Client: What is the starting design, and how does it sit on its target?

Consultant: It is a 67-residue minibinder against a PucR C-terminal helix-turn-helix domain-containing protein from Pseudonocardia. All structures and outcomes here are computed, so "help" and "hurt" describe predictions, not measured binding.

Client: These are the sequences.

Target: MLLALLGHERLGGFADAVLGPCDADPRGPELLRAVAAFVEHNGHWEATATALGVHRHTVRNRITAAEQVSGRRLSAAQDRHELWLALQARDLGRAGTDGVSPGGNGADRL

Starting binder: SMFKRYGPLLAYIYEFYRRNPDLYREAYDEFRRVIRRRREAGDDDLDDDEIFFEFLKVLIHSIKRAL

Here is the predicted structure of the unmutated complex.
């Protein structure tokens, strides 16, 4: 229990450090969903478009925007891996679906 | 190295599976199947970093299924 709560707080900090540029953009959540789908489908445009329910040109526009906002190239494996891992850290930090940990447990944290 | 950058995530994964050894065994078996399939499909680009990333993907997906 305690370690799981500490993990959520540390994961949030890690995710925020990596995803900060995207978070500052009004389109951030949409761009990050496109990045996640793109990495999950191994950079396949049509499969990503199907997964997101949009046309292929929309996926391309979102990926290009994500690259511009983040300063990363999704053709590079290291950039894909780091962005995907940060997104997973954020998801895991929000464990329990869309909930975040209630505030007030900081006194017991590392 | 990439291990320092991913420290918080790796710590979270370690603690989860320390508490859930049966899930670790299942995830490890799945990871082995995934790597076998990629090798059989002719994926010769599986260096250590890519194998480790694949392992992290399987581990994280297994955690998310259990939550």
């Amino acid at each position: 229990m305690l370690l799981a709560l500490l993990g959520h707080e540390r994961l949030g900090g890690f995710a925020d450090a990596v995803l900060g540029p995207c978070d500052a953009d009004p389109r951030g959540p949409e761009l990050l969903r496109a990045v996640a789908a793109f990495v999950e489908h191994n950079g396949h445009w049509e499969a990503t478009a199907t997964a997101l329910g949009v046309h292929r040109h929309t996926v391309r526009n979102r990926i290009t925007a994500a690259e511009q906002v983040s300063g990363r190239r999704l053709s590079a494996a290291q950039d894909r891996h780091e962005l995907w891992l940060a997104l997973q850290a954020r998801d895991l930090g929000r464990a329990g679906t869309d909930g975040v940990s209630p505030g007030g447990n900081g006194a017991d944290r590392l | 190295s990439m291990f320092k950058r991913y420290g918080p995530l790796l710590a979270y994964i370690y603690e989860f599976y320390r508490r859930n050894p049966d899930l670790y065994r299942e995830a490890y078996d799945e990871f082995r199947r995934v790597i076998r399939r990629r090798r059989e499909a002719g994926d010769d680009d599986l260096d250590d970093d890519e194998i480790f990333f694949e392992f992290l993907k399987v581990l994280i997906h297994s955690i998310k299924r259990a939550l």

Consultant: The binder uses its first and third helices and its N-terminal loop. Its Tyr6, Pro8, Leu9, Tyr12, Phe53 and Leu56 cover a largely hydrophobic patch including target Leu11, Phe14, Trp84, Leu85 and Leu92. Around that patch, binder Arg5 pairs with target Glu82, binder Glu50 hydrogen-bonds to target His81, and binder Lys64 reaches target Gln88 and Asp91.

Client: What happens with p.Pro8Val and p.Ala11Glu in the binder?

Consultant: They are expected to help, making this mutant the best design so far. Val8 keeps proline's contact with target Arg10 and trades target Phe14 for Leu11. Where Ala11 had no steady partner, Glu11 forms a salt bridge with that same arginine. Binder Glu50 also gains one with target Arg80. Charge pairing plausibly contributes, though neither replacement is isolated.

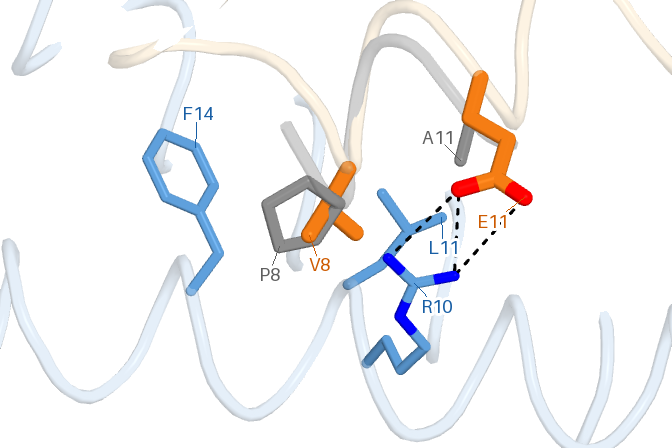
Binder p.Pro8Val and p.Ala11Glu beside target Arg10, Leu11 and Phe14, with old side chains gray, new ones orange and target residues blue. Dashes in these pictures mark polar contacts in a single prediction; the description keeps to bonds found in a majority of the models.

Client: Building on that, what about p.Tyr6Phe, p.Tyr12Leu and p.Glu50Asn?

Consultant: This mutant is expected to hurt. Phe6 keeps tyrosine's contacts, but Leu12 lets go of target His8 and Leu92, retaining Leu11 and picking up Leu3. Neutral Asn50 loses the salt bridge to target Arg80. Either loss could matter, and the best design so far stays unchanged.

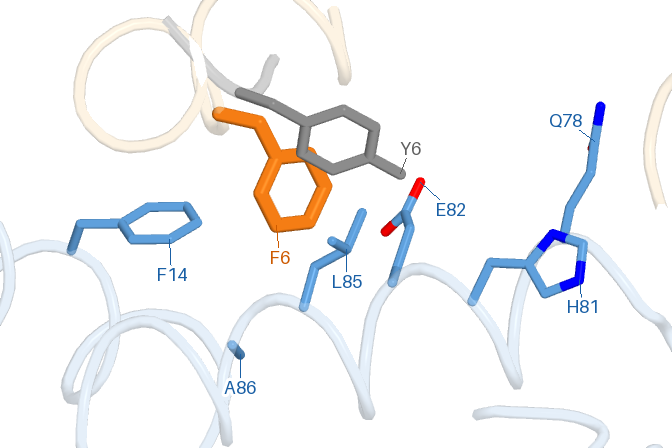
Binder p.Tyr6Phe near target Phe14, Glu82 and Leu85.

Client: And p.Tyr12Pro, p.Arg19Gly, p.Ile60Tyr and p.Lys64Gln?

Consultant: They are expected to hurt badly. No reliable binding arrangement emerges, so only the old contacts can guide us. Binder Tyr12, Ile60 and Lys64 all touched the target, with Ile60 against target Trp84 and Gln88. Proline and glycine may also destabilize the first helix.

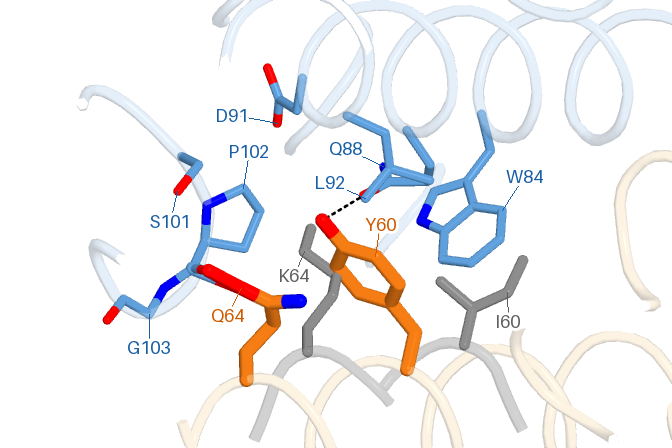
Binder p.Ile60Tyr and p.Lys64Gln near target Trp84, Gln88 and Asp91.

Client: How do p.Leu56Phe and p.Lys64Pro fare?

Consultant: Expect them to hurt a great deal; the complex cannot be placed with confidence. Binder Leu56 rested against target Leu85, where a rigid ring may fit poorly. Pro64 cannot reproduce lysine's bonds to target Gln88 and Asp91, and lacks the backbone hydrogen a helix uses.

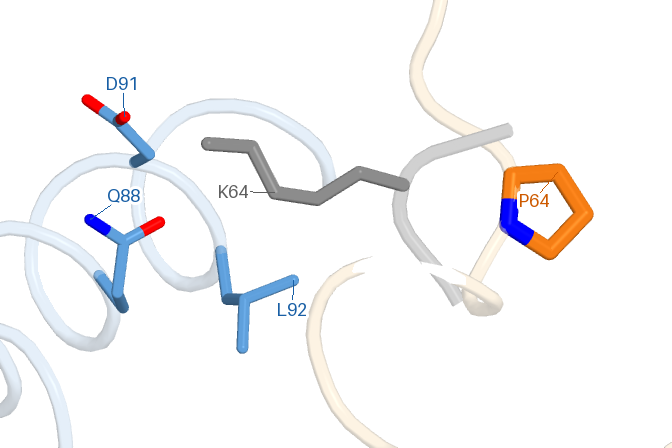
Binder p.Lys64Pro, laid onto the earlier design's pose, near target Gln88, Asp91 and Leu92.

Client: What of p.Arg5Lys, p.Tyr6Trp, p.Tyr12Phe and p.Lys64Thr?

Consultant: The set is expected to hurt. Lys5 turns a marginal contact into a salt bridge with target Glu82, Trp6 adds target Ala86, and Phe12 keeps tyrosine's partners. However, short Thr64 reaches neither target Gln88 nor Asp91, and binder Leu56 slips off target Leu85. Those losses may outweigh the gains.

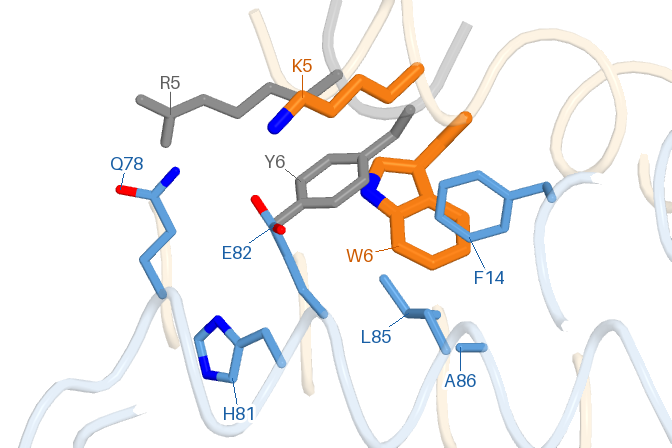
Binder p.Tyr6Trp and p.Arg5Lys near target Phe14, Glu82 and Ala86.

Client: Suppose the replacements are p.Glu11Asp and p.Glu50Arg?

Consultant: They should hurt severely, leaving no dependable model of the complex. The two glutamates paired with target Arg10 and Arg80, respectively. Aspartate keeps the charge but shortens the reach, while Arg50 would bring positive charge toward positive charge, a likely source of repulsion.

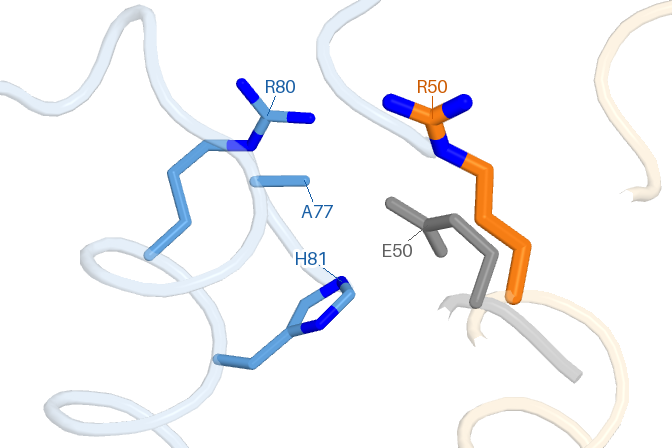
Binder p.Glu50Arg near target Ala77, Arg80 and His81.

Client: Where do p.Val8Tyr, p.Tyr12Thr and p.Ile63Trp lead?

Consultant: They are expected to hurt greatly, and the binder's placement becomes uncertain. Val8 sat against target Arg10 and Leu11, while Ile63 only grazed target Leu92. Large rings might crowd those spots, and threonine probably cannot span target His8, Leu11 and Leu92 as Tyr12 did.

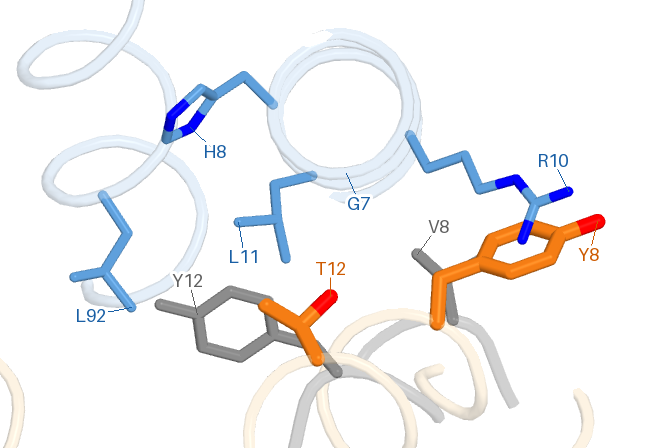
Binder p.Val8Tyr and p.Tyr12Thr near target His8, Arg10, Leu11 and Leu92.

Client: What about p.Phe53Leu with p.Ile60Thr?

Consultant: This pair is expected to hurt heavily, with no trustworthy docking. Binder Phe53 nestled among target Val39, His81, Trp84 and Leu85, and binder Ile60 covered target Trp84 and Gln88. Both replacements are smaller, and threonine is polar, so I infer that too little hydrophobic surface remains.

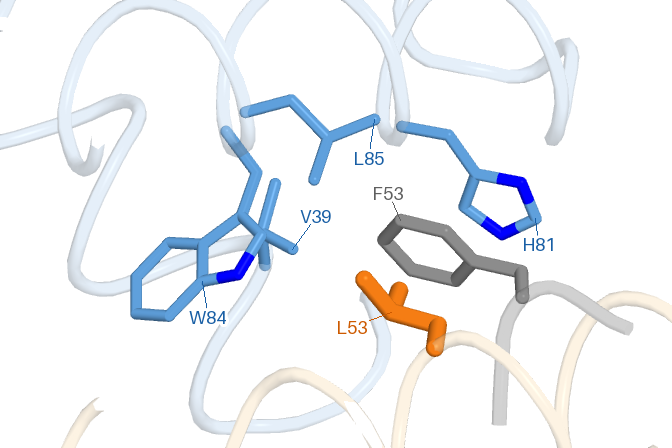
Binder p.Phe53Leu among target Val39, His81, Trp84 and Leu85.

Client: How about p.Arg5Gln, p.Arg19Glu, p.Glu50Gln and p.Lys64Val?

Consultant: Together they are expected to hurt sharply, and the bound position is unresolved. Binder Arg5 had only faint contacts and Arg19 no steady ones. The likelier cost is neutralizing positions 50 and 64, which formed salt bridges with target Arg80 and Asp91.

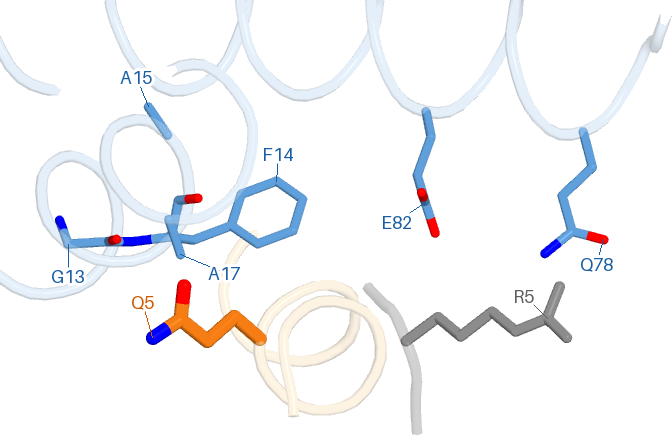
Binder p.Arg5Gln, laid onto the earlier design's pose, near target Phe14, Gln78 and Glu82.

Client: And p.Arg5Ala, p.Glu50Arg, p.Lys64Ala and p.Leu67Val?

Consultant: Expect these to hurt badly too, without a credible bound arrangement. Binder Leu67 merely brushed target Leu92 and Ala95. More tellingly, the charge facing target Arg80 is reversed and the one facing target Asp91 is removed, although their separate effects remain unknown.

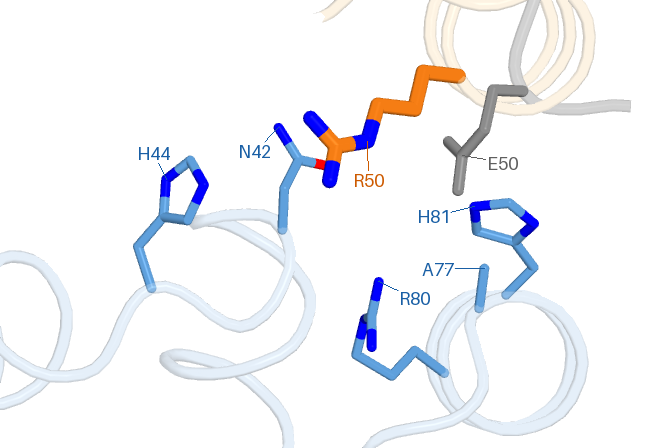
Binder p.Glu50Arg near target Asn42, Arg80 and His81.

Client: What comes of p.Glu15Arg, p.Tyr24Phe, p.Glu40Ala and p.Leu56Met?

Consultant: They are expected to help, and this mutant becomes the best design so far. Flexible Met56 keeps leucine's contact with target Leu85, and binder Arg5 settles against target Glu82. Binder positions 24 and 40 have no steady target contact before or after. Arg15, replacing an unengaged glutamate, lies near like-charged target Arg10, which would normally be unfavorable. The contacts do not clearly explain the gain.

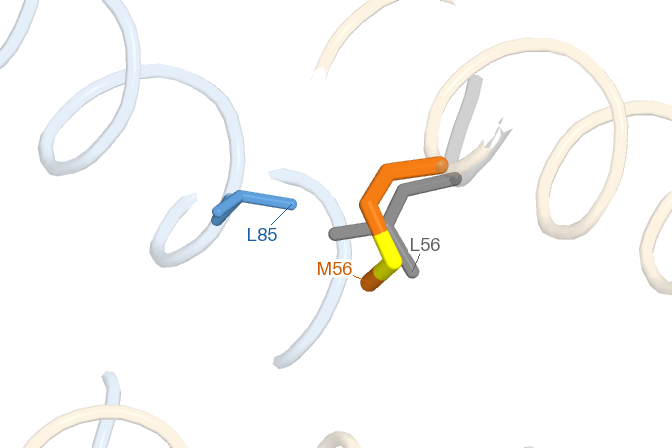
Binder p.Leu56Met beside target Leu85.

Client: From that design, what do p.Asp49Asn, p.Met56Ile and p.Ile63Met do?

Consultant: The prediction is that they hurt. Met63 engages target Leu92 more fully than isoleucine did, but Ile56 now only skims target Leu85, and Asn49 loses a faint touch on target His81. Binder Arg5 and Leu9 also lose packing against target Glu82 and Ala89, respectively. Isoleucine's branch near the backbone may suit position 56 poorly.

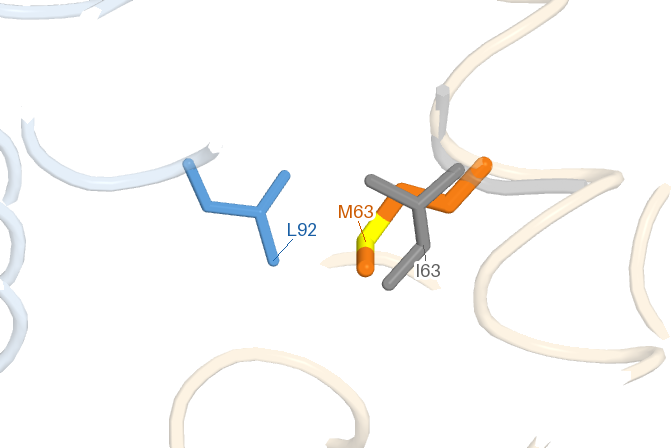
Binder p.Ile63Met beside target Leu92.

Client: What about p.Leu9Ile, p.Glu50Gln, p.Met56Tyr and p.Lys57Ile?

Consultant: This combination is expected to hurt. Ile9 keeps leucine's partners and adds target Gln88. Gln50, however, trades the salt bridge with target Arg80 for contact with target Asn42 and a hydrogen bond to His81. Tyr56 leaves target Leu85, and Ile57 stays on target Trp84 but loses lysine's hydrogen bond to target Asn42. The cost may be shared.

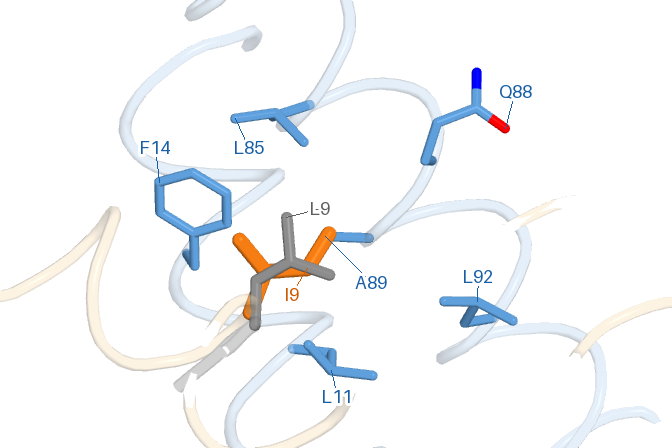
Binder p.Leu9Ile near target Leu11, Leu85, Gln88 and Ala89.

Client: How do p.Leu9Tyr, p.Arg38Gly and p.Glu54Lys turn out?

Consultant: They are expected to hurt greatly, with no convincing fit. Binder Leu9 sat among target Leu11, Leu85 and Ala89, a hydrophobic space that may be too tight for tyrosine. Binder Arg38 and Glu54 only grazed target Asn42, though Gly38 could loosen the second helix.

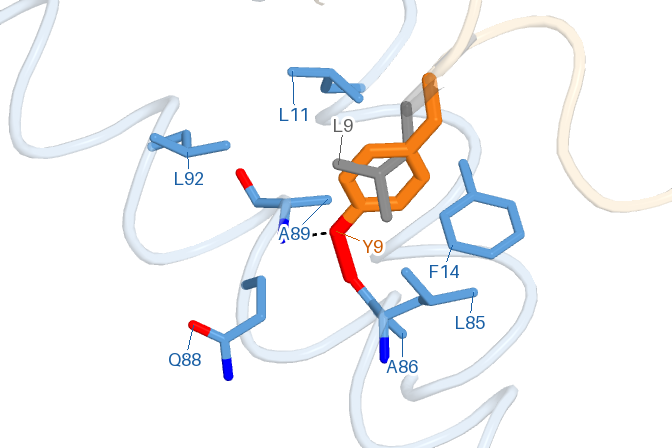
Binder p.Leu9Tyr among target Leu11, Phe14, Leu85 and Ala89.

Client: And p.Arg5Leu, p.Tyr6Val, p.Glu54Tyr and p.Lys64Val?

Consultant: These should hurt severely; the binder finds no well-defined seat. Binder Tyr6 lay against target Phe14, Glu82 and Leu85 and hydrogen-bonded to the Glu82 backbone, a span valine is unlikely to cover. Leu5 and Val64 also lack the charges that paired with target Glu82 and Asp91.

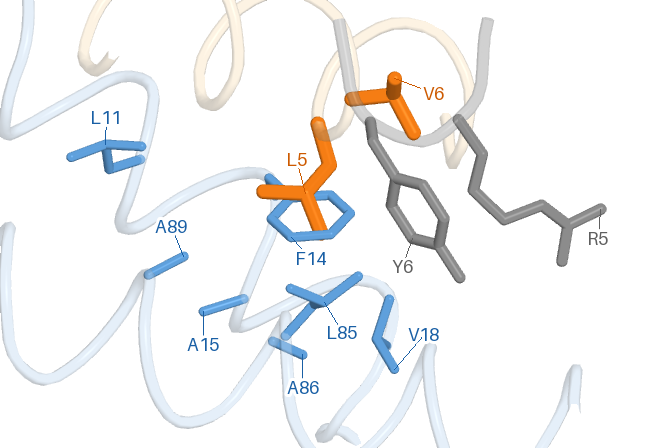
Binder p.Arg5Leu and p.Tyr6Val, laid onto the earlier design's pose, near target Phe14, Leu85 and Ala86.

Client: What is the outlook for p.Leu10Ala and p.Leu23Lys?

Consultant: They are expected to hurt. Neither position steadily touches the target, before or after. Elsewhere, binder Leu9 loses target Ala89, while binder Arg15 gains target Leu3 and binder Glu50 bonds to target His81. These shifts offer no clear explanation; the leucines may support the binder's own fold.

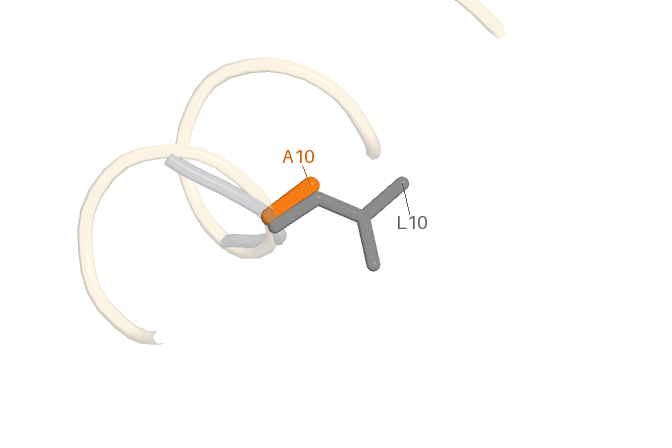
Binder p.Leu10Ala, with no target residue close enough to be drawn.

Client: What about p.Gly7Pro, p.Arg18Lys and p.Phe52Glu?

Consultant: They are expected to help a great deal, giving a new best design so far. None of these positions has a steady target contact, before or after. Binder Met2 and Glu50 gain contacts with target His81, while binder Arg5 loses target Glu82 and binder Leu9 loses target Ala89. That hardly accounts for so large a gain. Proline might stiffen the start of the first helix, but its effect is not isolated.

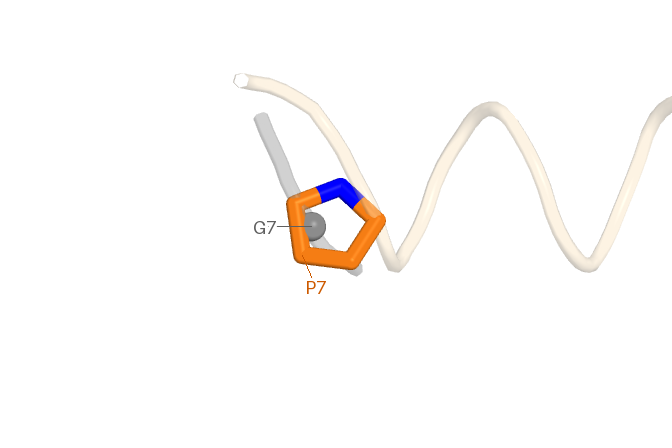
Binder p.Gly7Pro, with no target residue close enough to be drawn.

Client: Which design is best overall?

Consultant: That last mutant, which is predicted to be far better than the start and has a confidently modelled interface. It carries p.Gly7Pro, p.Pro8Val, p.Ala11Glu, p.Glu15Arg, p.Arg18Lys, p.Tyr24Phe, p.Glu40Ala, p.Phe52Glu and p.Leu56Met.

Final binder: SMFKRYPVLLEYIYRFYKRNPDLFREAYDEFRRVIRRRRAAGDDDLDDDEIEFEFMKVLIHSIKRAL

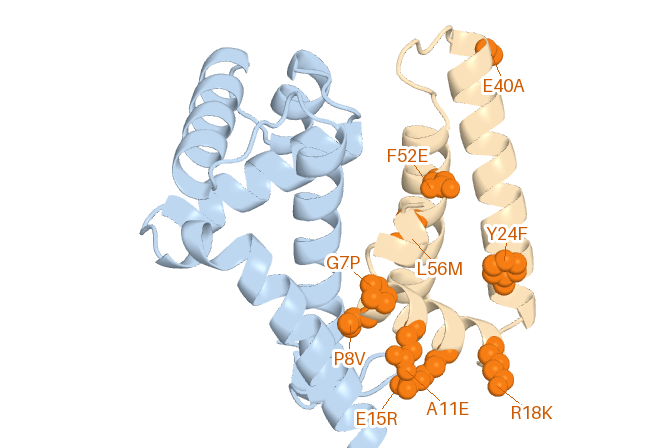
The final complex, with the target pale blue, the binder pale orange and side chains that differ from the start as orange spheres.

Client: So what does this target want from a binder?

Consultant: The predictions favor a hydrophobic center with matched charges around it, though the replacements come in groups, so individual preferences are inferences. Binder Tyr6, Leu9 and Phe53 gather on target Leu85, binder Val8 and Tyr12 cover target Leu11, and binder Phe53, Lys57, Ile60 and His61 surround target Trp84. That suggests aromatics at 6, 12 and 53, moderately sized aliphatic side chains at 8, 9 and 60, and methionine or leucine at 56.

At the rim, they favor binder glutamates at 11 and 50, facing target Arg10 and Arg80, and lysine at 64, facing target Gln88 and Asp91. Binder Lys57 and His61 add hydrogen bonds to target Asn42 and Glu40, while the salt bridge from binder Arg5 appears dispensable. The predictions argue against neutralizing or reversing the charge at 50, removing it at 64, shrinking the aromatics, placing rings at 8, 9 or 56, and putting proline deep within a helix.